Side-chain swaps in an antibody Fv against an MGMT family protein

The target was an MGMT family protein from a Thermoproteota archaeon.

Target sequence: MYVKLARHPREKFWSALLLISAIPRGRVTTYGELARALGTSPRAAGNYASRNPFPLIVPCHRVIRSDMRIGGYSYGPIVKASILMAEGIHVEFDTGKVDPSKVVRAEDLMRLRRVLGVVGYE

Starting Fv, numbered sequentially along each chain: VH: EVQLVESGPALVKPTQTLTLTCSFSGFSPDDPVLIISWIRQPPGKALEWLALILDILGFGYITYSSSLKTRLTISKDTSKSQVVLTMTNMDPVDTATYYCARVKVGKSDEDYAMDLWGRGTLVTVSS VL: QPVLTQPPSASGTPGQRVTISCSGSSSNLGKLYVSWYQQVPGTAPKLLIYGDNKRASGVPDRFSGSKSATSASLAISGLQSEDEADYYCAATGRYTLNYVVFGGGTKLTVL

Predicted starting complex, target first:
């Protein structure tokens, strides 16, 4: 499973997928932190995540709202919550909130991307 | 057409392990989310939820009734369109009709319900 | 675990409006989703209402659901003899599939 993203015309979209791929199992990031890492707005970062053509392989389910609520997902919020809980992340049954300690900050996300390569295979 | 069919023994002796199969067909290949729940109903009594399995593209999530979880195992057979429920140490109080049901989830958090039920299979545990 | 309490029976005459209640042992039904199922004797349950107040596909408009912080209700207007059945409420978490709990059921008799 190899990534061939170099020279694509939509560099920020592919950079978003690469950063999302670097989020470890059992961790999340927020649309705000993703946006900071991309140098864009949270709305644009959300757009990039929502257009992810490789669900589960590129783990866009690990991107949540800045208020710690899990937010939407291609297969609905209940499926998103179930996947996160299978990865060891507790999701509150009534609010959909995640523990803030699970959040990877933009600086750490960029560092992880560089260490782990393009799609997280080593 | 989407269908669910339960199968298993009609009679089980006390202490034996019950194995039930839910066979499903007619599901759209365009919907990668499958959620199957097991429910039982003793004769003349209320419905009781037992277990649930969610499968999405090979990722599984399983949950059990807290009161019965030490006796229950649910799994999906990846080579067949089947979900299997196992219940250990059967007792006459476990005599019931056992149902499997599909849980429909949508993109909104209000779409969560058991929208399709099998016809049920009666399991009698003889004393 | 939370307990959902329903009256054991209800009755009405054809054309009437009947309401079946469902109350939780905890006061926080507002944090849960409520669904309603109809079970005609000898048959499997059938989904009527999900997401507190949405009708399932093929369910007549005369069935409606509502919920408050402490209770939920199924209303059946224009009661018909075919509505004679057992009715169950069920509750689940709003964001998780952690468990499902059913009410004790209400036997509706059409006089």

All structures and binding effects described here were predicted by computation, and none was measured.

Trial 1 combined heavy-chain Ile56Asp with light-chain Leu97Val. The variant was predicted to bind far worse than the starting design. Heavy-chain Ile56, in CDR-H2, had rested against target Leu56, Tyr75 and Ile83, while light-chain Leu97, in CDR-L3, had met target Ile78. The variant could not be placed reliably on the target, so its contacts were unknown. A charged aspartate among hydrophobic groups was a plausible cause, but the shorter valine could also have contributed. The starting design remained the parent sequence, the best so far and the base for further swaps.

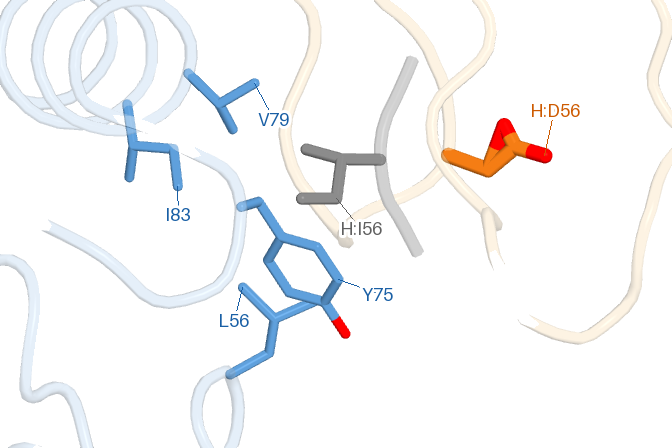
Heavy-chain Ile56Asp beside target Leu56, Tyr75, Val79 and Ile83, with the old side chain in gray, the new one in orange and target residues in blue. Throughout, dashed lines are the polar contacts of just the one model drawn; a bond that most other predictions lack is treated as absent in the text.

Trial 2 made the light-chain swap Leu97His. Predicted target engagement was reduced relative to the parent sequence. Leucine had offered a nonpolar partner to Ile78, on a target helix, and with histidine no dependable binding arrangement emerged. The polar ring may have suited that isoleucine poorly, although there were no new contacts to confirm it.

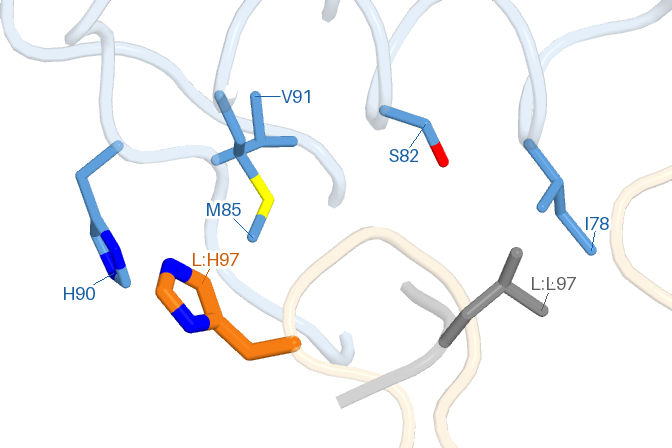
Light-chain Leu97His, overlaid on the pose of the parent sequence, with target Ile78, Ser82, Met85, His90 and Val91.

Trial 3 introduced light-chain Gly93Pro in CDR-L3. Against the target, this variant performed far better than the parent sequence in the predictions. Glycine had only grazed target Phe93, whereas proline settled against it. Heavy-chain Lys107 also gained contact with target Tyr75, and light-chain Arg94 with target Asp94. Proline probably helped by giving the aromatic ring a nonpolar surface to lean on, and perhaps by steadying a loop that formed backbone hydrogen bonds with the same target residue. This variant became the parent sequence.

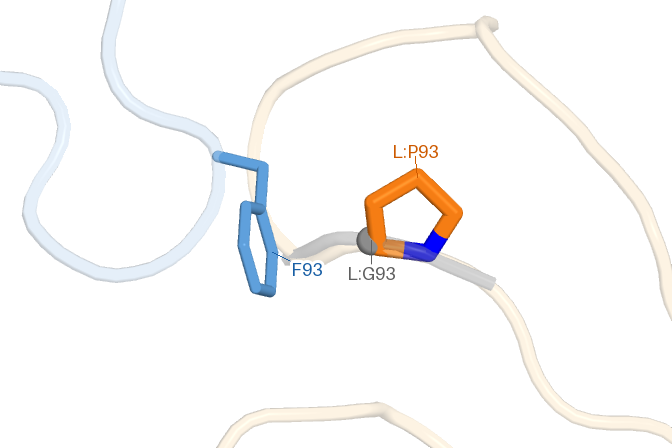
Light-chain Gly93Pro next to target Phe93.

Trial 4 tested heavy-chain Ser108Trp in CDR-H3. Predicted binding went down. Serine had only brushed target Pro77, and the much larger tryptophan did no more, while heavy-chain Lys107 lost its contact with target Tyr75. The swap seemed to add hydrophobic bulk without finding a surface to bury it against, and it was dropped.

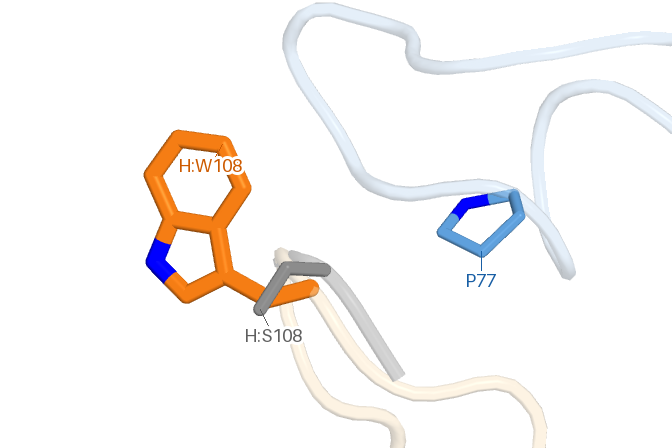
Heavy-chain Ser108Trp near target Pro77.

Trial 5 made the light-chain swap Arg94Asn in CDR-L3. It counted as a loss for predicted binding. Like arginine, asparagine touched target Asp94 and formed a backbone hydrogen bond with target Phe93, so the local contacts did not explain the result. Removing a positive charge near the aspartate may have mattered, as may the lost contact between heavy-chain Lys107 and target Tyr75. Arginine stayed.

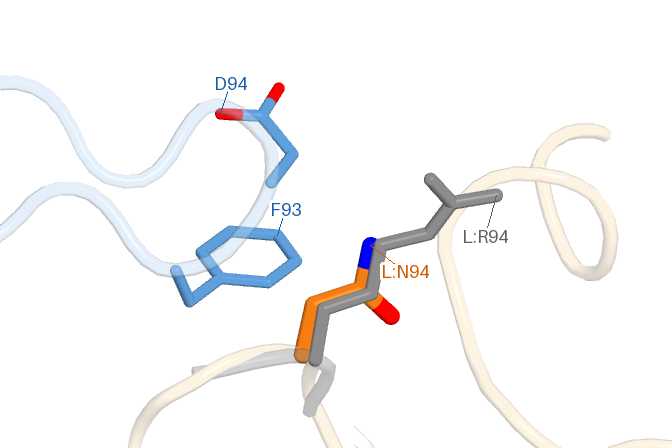
Light-chain Arg94Asn with target Phe93 and Asp94.

Trial 6 changed the neighboring position with light-chain Tyr95Pro. The variant was expected to bind far worse than the parent sequence. Tyrosine had spread across target Ile70, Pro77, Asp94, Thr95 and Gly96, and its backbone had hydrogen-bonded to that of target Phe93. Proline reached only target Phe93 and Gly96, and the hydrogen bond disappeared. Light-chain Leu32 and Arg94 also lost their packing against target Phe93 and Asp94, respectively. New contacts from heavy-chain Leu54 to target Val79 and from light-chain Thr96 to target Val91 did not compensate. Lacking both the broad ring and a backbone NH, proline probably gave up packing and hydrogen bonding at once. Tyrosine was retained.

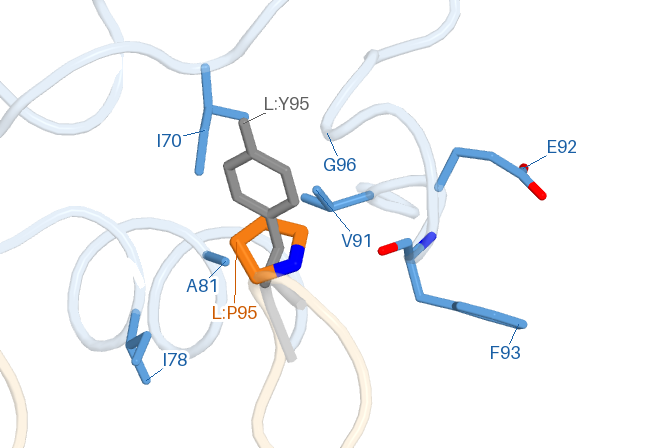
Light-chain Tyr95Pro among target Ile70, Ile78, Ala81, Val91, Glu92, Phe93 and Gly96.

Trial 7 introduced heavy-chain Val33Tyr in CDR-H1. Modelled engagement was weaker than for the parent sequence. Valine had already met target Tyr75 and Val79, and tyrosine found no additional partner. Heavy-chain Lys107 meanwhile parted from target Tyr75. The larger ring may have crowded a spot that valine filled adequately, and the swap was set aside.

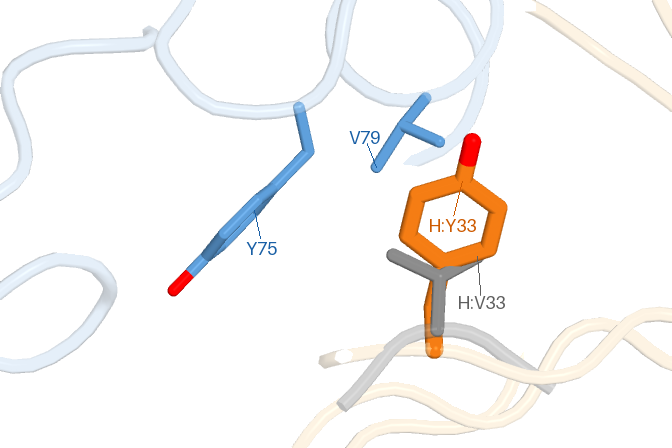
Heavy-chain Val33Tyr beside target Tyr75 and Val79.

Trial 8 tested light-chain Leu97Ala. In the predictions, it performed worse against the target than the parent sequence. Leucine had sat against target Ile78, but alanine only skimmed target Ile78 and Ser82. The heavy-chain contacts shifted too: Leu54 gained target Val79 and Ser82, and Ile56 gained target Ile83, while Phe59 lost target Ile83 and Ala86, and Lys107 lost target Tyr75. Together with the histidine result, this suggested that light-chain position 97 needed both reach and nonpolar character. Leucine was kept.

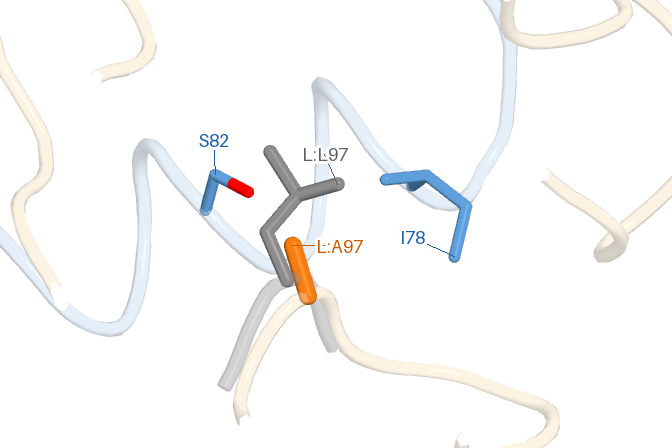
Light-chain Leu97Ala with target Ile78 and Ser82.

Trial 9 made the heavy-chain swap Tyr61Leu in CDR-H2. Predicted binding fell sharply. Tyrosine had lain along the target helix at Ser82, Met85 and Ala86. Leucine kept two of those partners but exchanged target Met85 for Ile83. Heavy-chain Phe59 lost target Ile83 and Ala86, and heavy-chain Lys107 lost target Tyr75. The branched side chain may have fitted the helix less well than the flat ring and displaced the nearby phenylalanine. The parent sequence was unchanged.

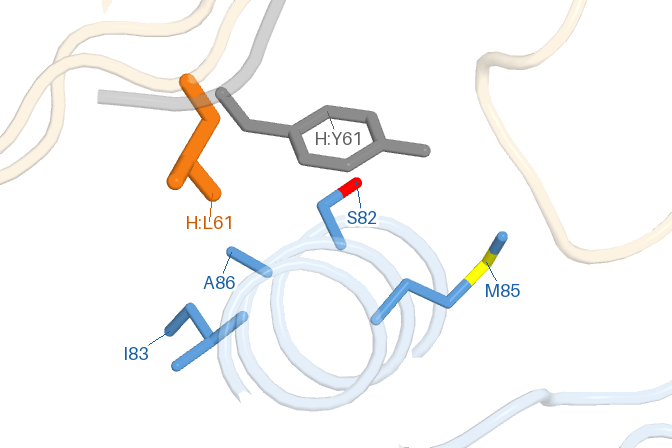
Heavy-chain Tyr61Leu alongside target Ser82, Ile83, Met85 and Ala86.

Trial 10 paired heavy-chain Tyr61Ala with heavy-chain Gly106Asp in CDR-H3. The pair was a setback for predicted binding. Alanine lost target Met85 and made only glancing contact with target Ser82 and Ala86. Glycine had lightly touched target Tyr75, Gly76 and Pro77, and aspartate brushed just the latter two. Reduced coverage of the helix was a reasonable explanation, but the two effects could not be separated. The drop was smaller than with leucine, so side-chain size alone seemed an incomplete account of heavy-chain position 61. Neither swap was kept.

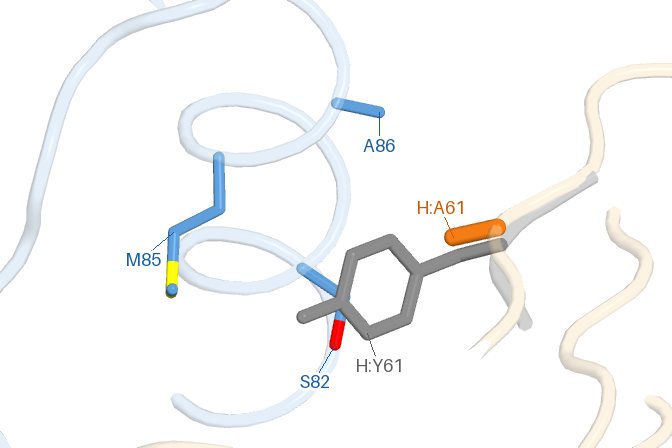
Heavy-chain Tyr61Ala with target Ser82, Met85 and Ala86.

Trial 11 introduced light-chain Leu32Pro in CDR-L1. The variant was predicted to bind worse than the parent sequence. Both residues contacted target Phe93, and the only contact lost was between heavy-chain Lys107 and target Tyr75, which left the cause unclear. Proline may have constrained this loop unfavorably or covered the ring less closely. Leucine remained.

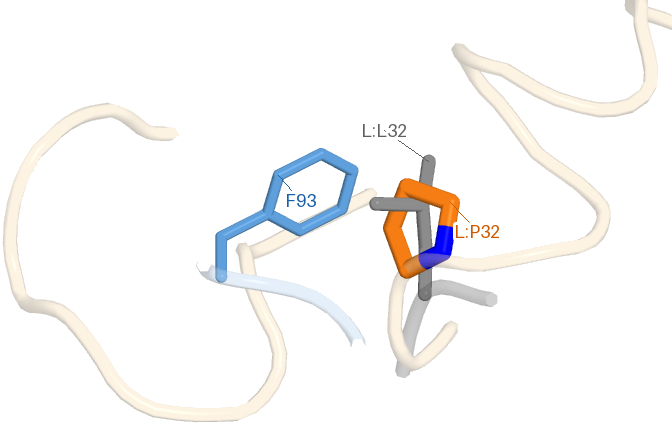
Light-chain Leu32Pro next to target Phe93.

Trial 12 tested heavy-chain Lys107Trp in CDR-H3. Computed engagement was reduced relative to the parent sequence. Lysine had leaned on target Tyr75, and tryptophan kept that contact while adding target Ser82's upstream loop neighbor Ser74, so lost contacts could not account for the outcome. A flexible, charged side chain may have suited this target loop better than a rigid indole. The swap was not carried forward.

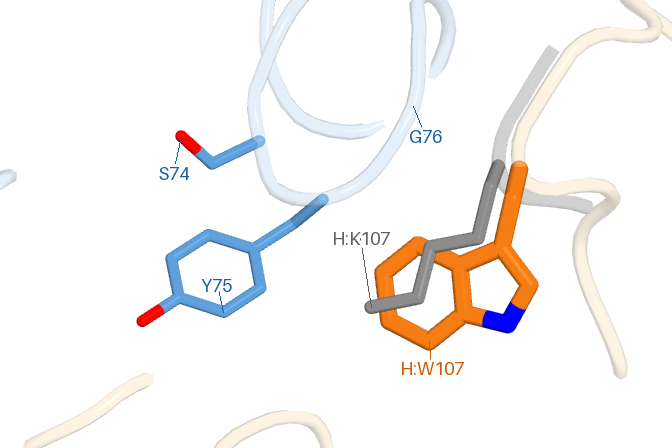
Heavy-chain Lys107Trp beside target Ser74, Tyr75 and Gly76.

Trial 13 made the heavy-chain swap Phe59Arg in CDR-H2. As modelled, it performed far worse than the parent sequence. Phenylalanine had covered Ile83 and Ala86 on the target helix, and arginine left both for target Leu56. Heavy-chain Leu54 gained target Val79 and light-chain Thr96 gained target Val91, while heavy-chain Lys107 lost target Tyr75. The charged group was probably a poor substitute for an aromatic ring on this nonpolar patch, and phenylalanine stayed.

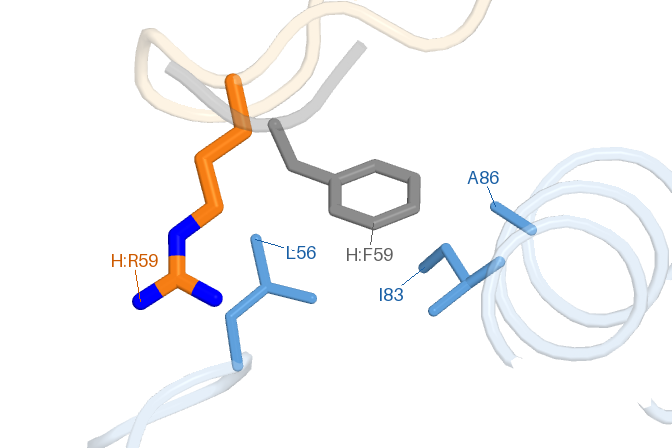
Heavy-chain Phe59Arg with target Leu56, Ile83 and Ala86.

Trial 14 introduced heavy-chain Ile56Phe. Predicted binding went up. In the parent sequence, isoleucine had touched target Leu56 and Tyr75. Phenylalanine kept both and extended to target Pro55, Tyr73, Val79 and Ile83. Nearby, heavy-chain Leu57 moved from target Leu56 to Pro55, and heavy-chain Phe59 gained target Leu56 and Ser82. The ring appeared to fill a hydrophobic space between the target's loops and helix, a reading consistent with the poor showing of the aspartate-containing pair in trial 1. This variant became the parent sequence.

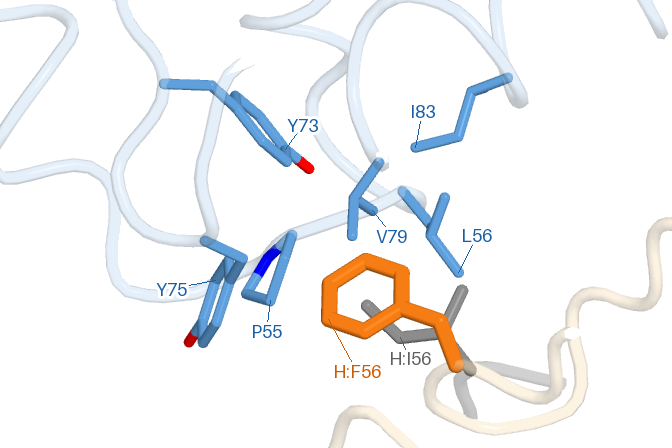
Heavy-chain Ile56Phe among target Pro55, Leu56, Tyr73, Tyr75, Val79 and Ile83.

Trial 15 combined heavy-chain Gly60Arg in CDR-H2 with heavy-chain Tyr112Gln in CDR-H3. The pair was a winner for predicted binding. Neither glycine nor arginine made lasting contact with the target, and glutamine met target Ile78 as tyrosine had. The contacts therefore left the gain unexplained, and neither swap could be credited alone. Both were carried forward.

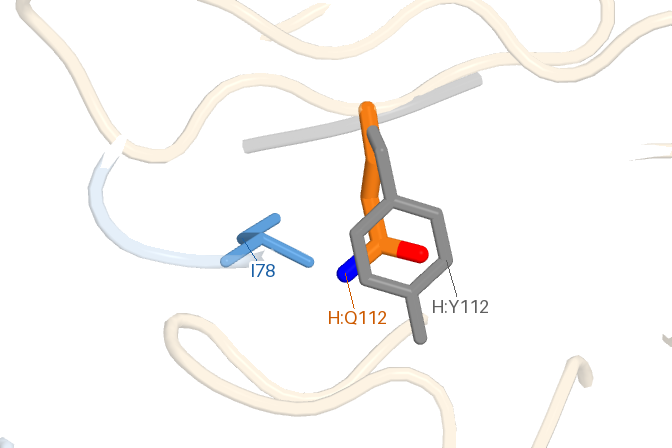
Heavy-chain Tyr112Gln next to target Ile78.

The best design overall carried light-chain Gly93Pro and heavy-chain Ile56Phe, Gly60Arg and Tyr112Gln. It was predicted to bind far better than the starting design, and its interface was modelled with confidence.

Final Fv: VH: EVQLVESGPALVKPTQTLTLTCSFSGFSPDDPVLIISWIRQPPGKALEWLALILDFLGFRYITYSSSLKTRLTISKDTSKSQVVLTMTNMDPVDTATYYCARVKVGKSDEDQAMDLWGRGTLVTVSS VL: QPVLTQPPSASGTPGQRVTISCSGSSSNLGKLYVSWYQQVPGTAPKLLIYGDNKRASGVPDRFSGSKSATSASLAISGLQSEDEADYYCAATPRYTLNYVVFGGGTKLTVL

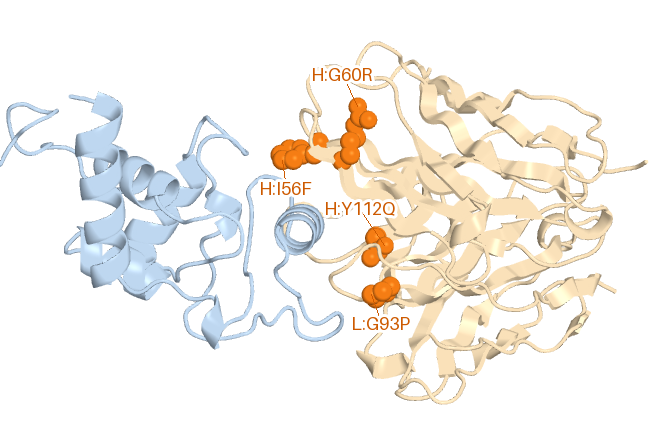
The whole final complex, with the target in pale blue, the Fv in pale orange and side chains that differ from the start as orange spheres.

The predictions favored a binder that covered two largely hydrophobic areas of the target. One, around target Leu56, Tyr75 and the helix from Val79 to Ala86, was best served by aromatic rings at heavy-chain Phe56, Phe59 and Tyr61, with a compact heavy-chain Val33 alongside. The other, around target Phe93 and Ile78, favored light-chain Pro93 and Leu32 against the ring, light-chain Tyr95 with its broad packing and backbone hydrogen bond, and light-chain Leu97 against the isoleucine. Long, positively charged side chains at light-chain 94 and heavy-chain 107 were preferred to the one alternative tried at each.

The predictions argued against placing charged or polar groups on the nonpolar patches, shortening the side chains that covered them, putting proline where it cost a backbone hydrogen bond, and adding bulk at heavy-chain 33, 107 or 108. A larger side chain was favored most clearly where it reached additional hydrophobic surface on the target.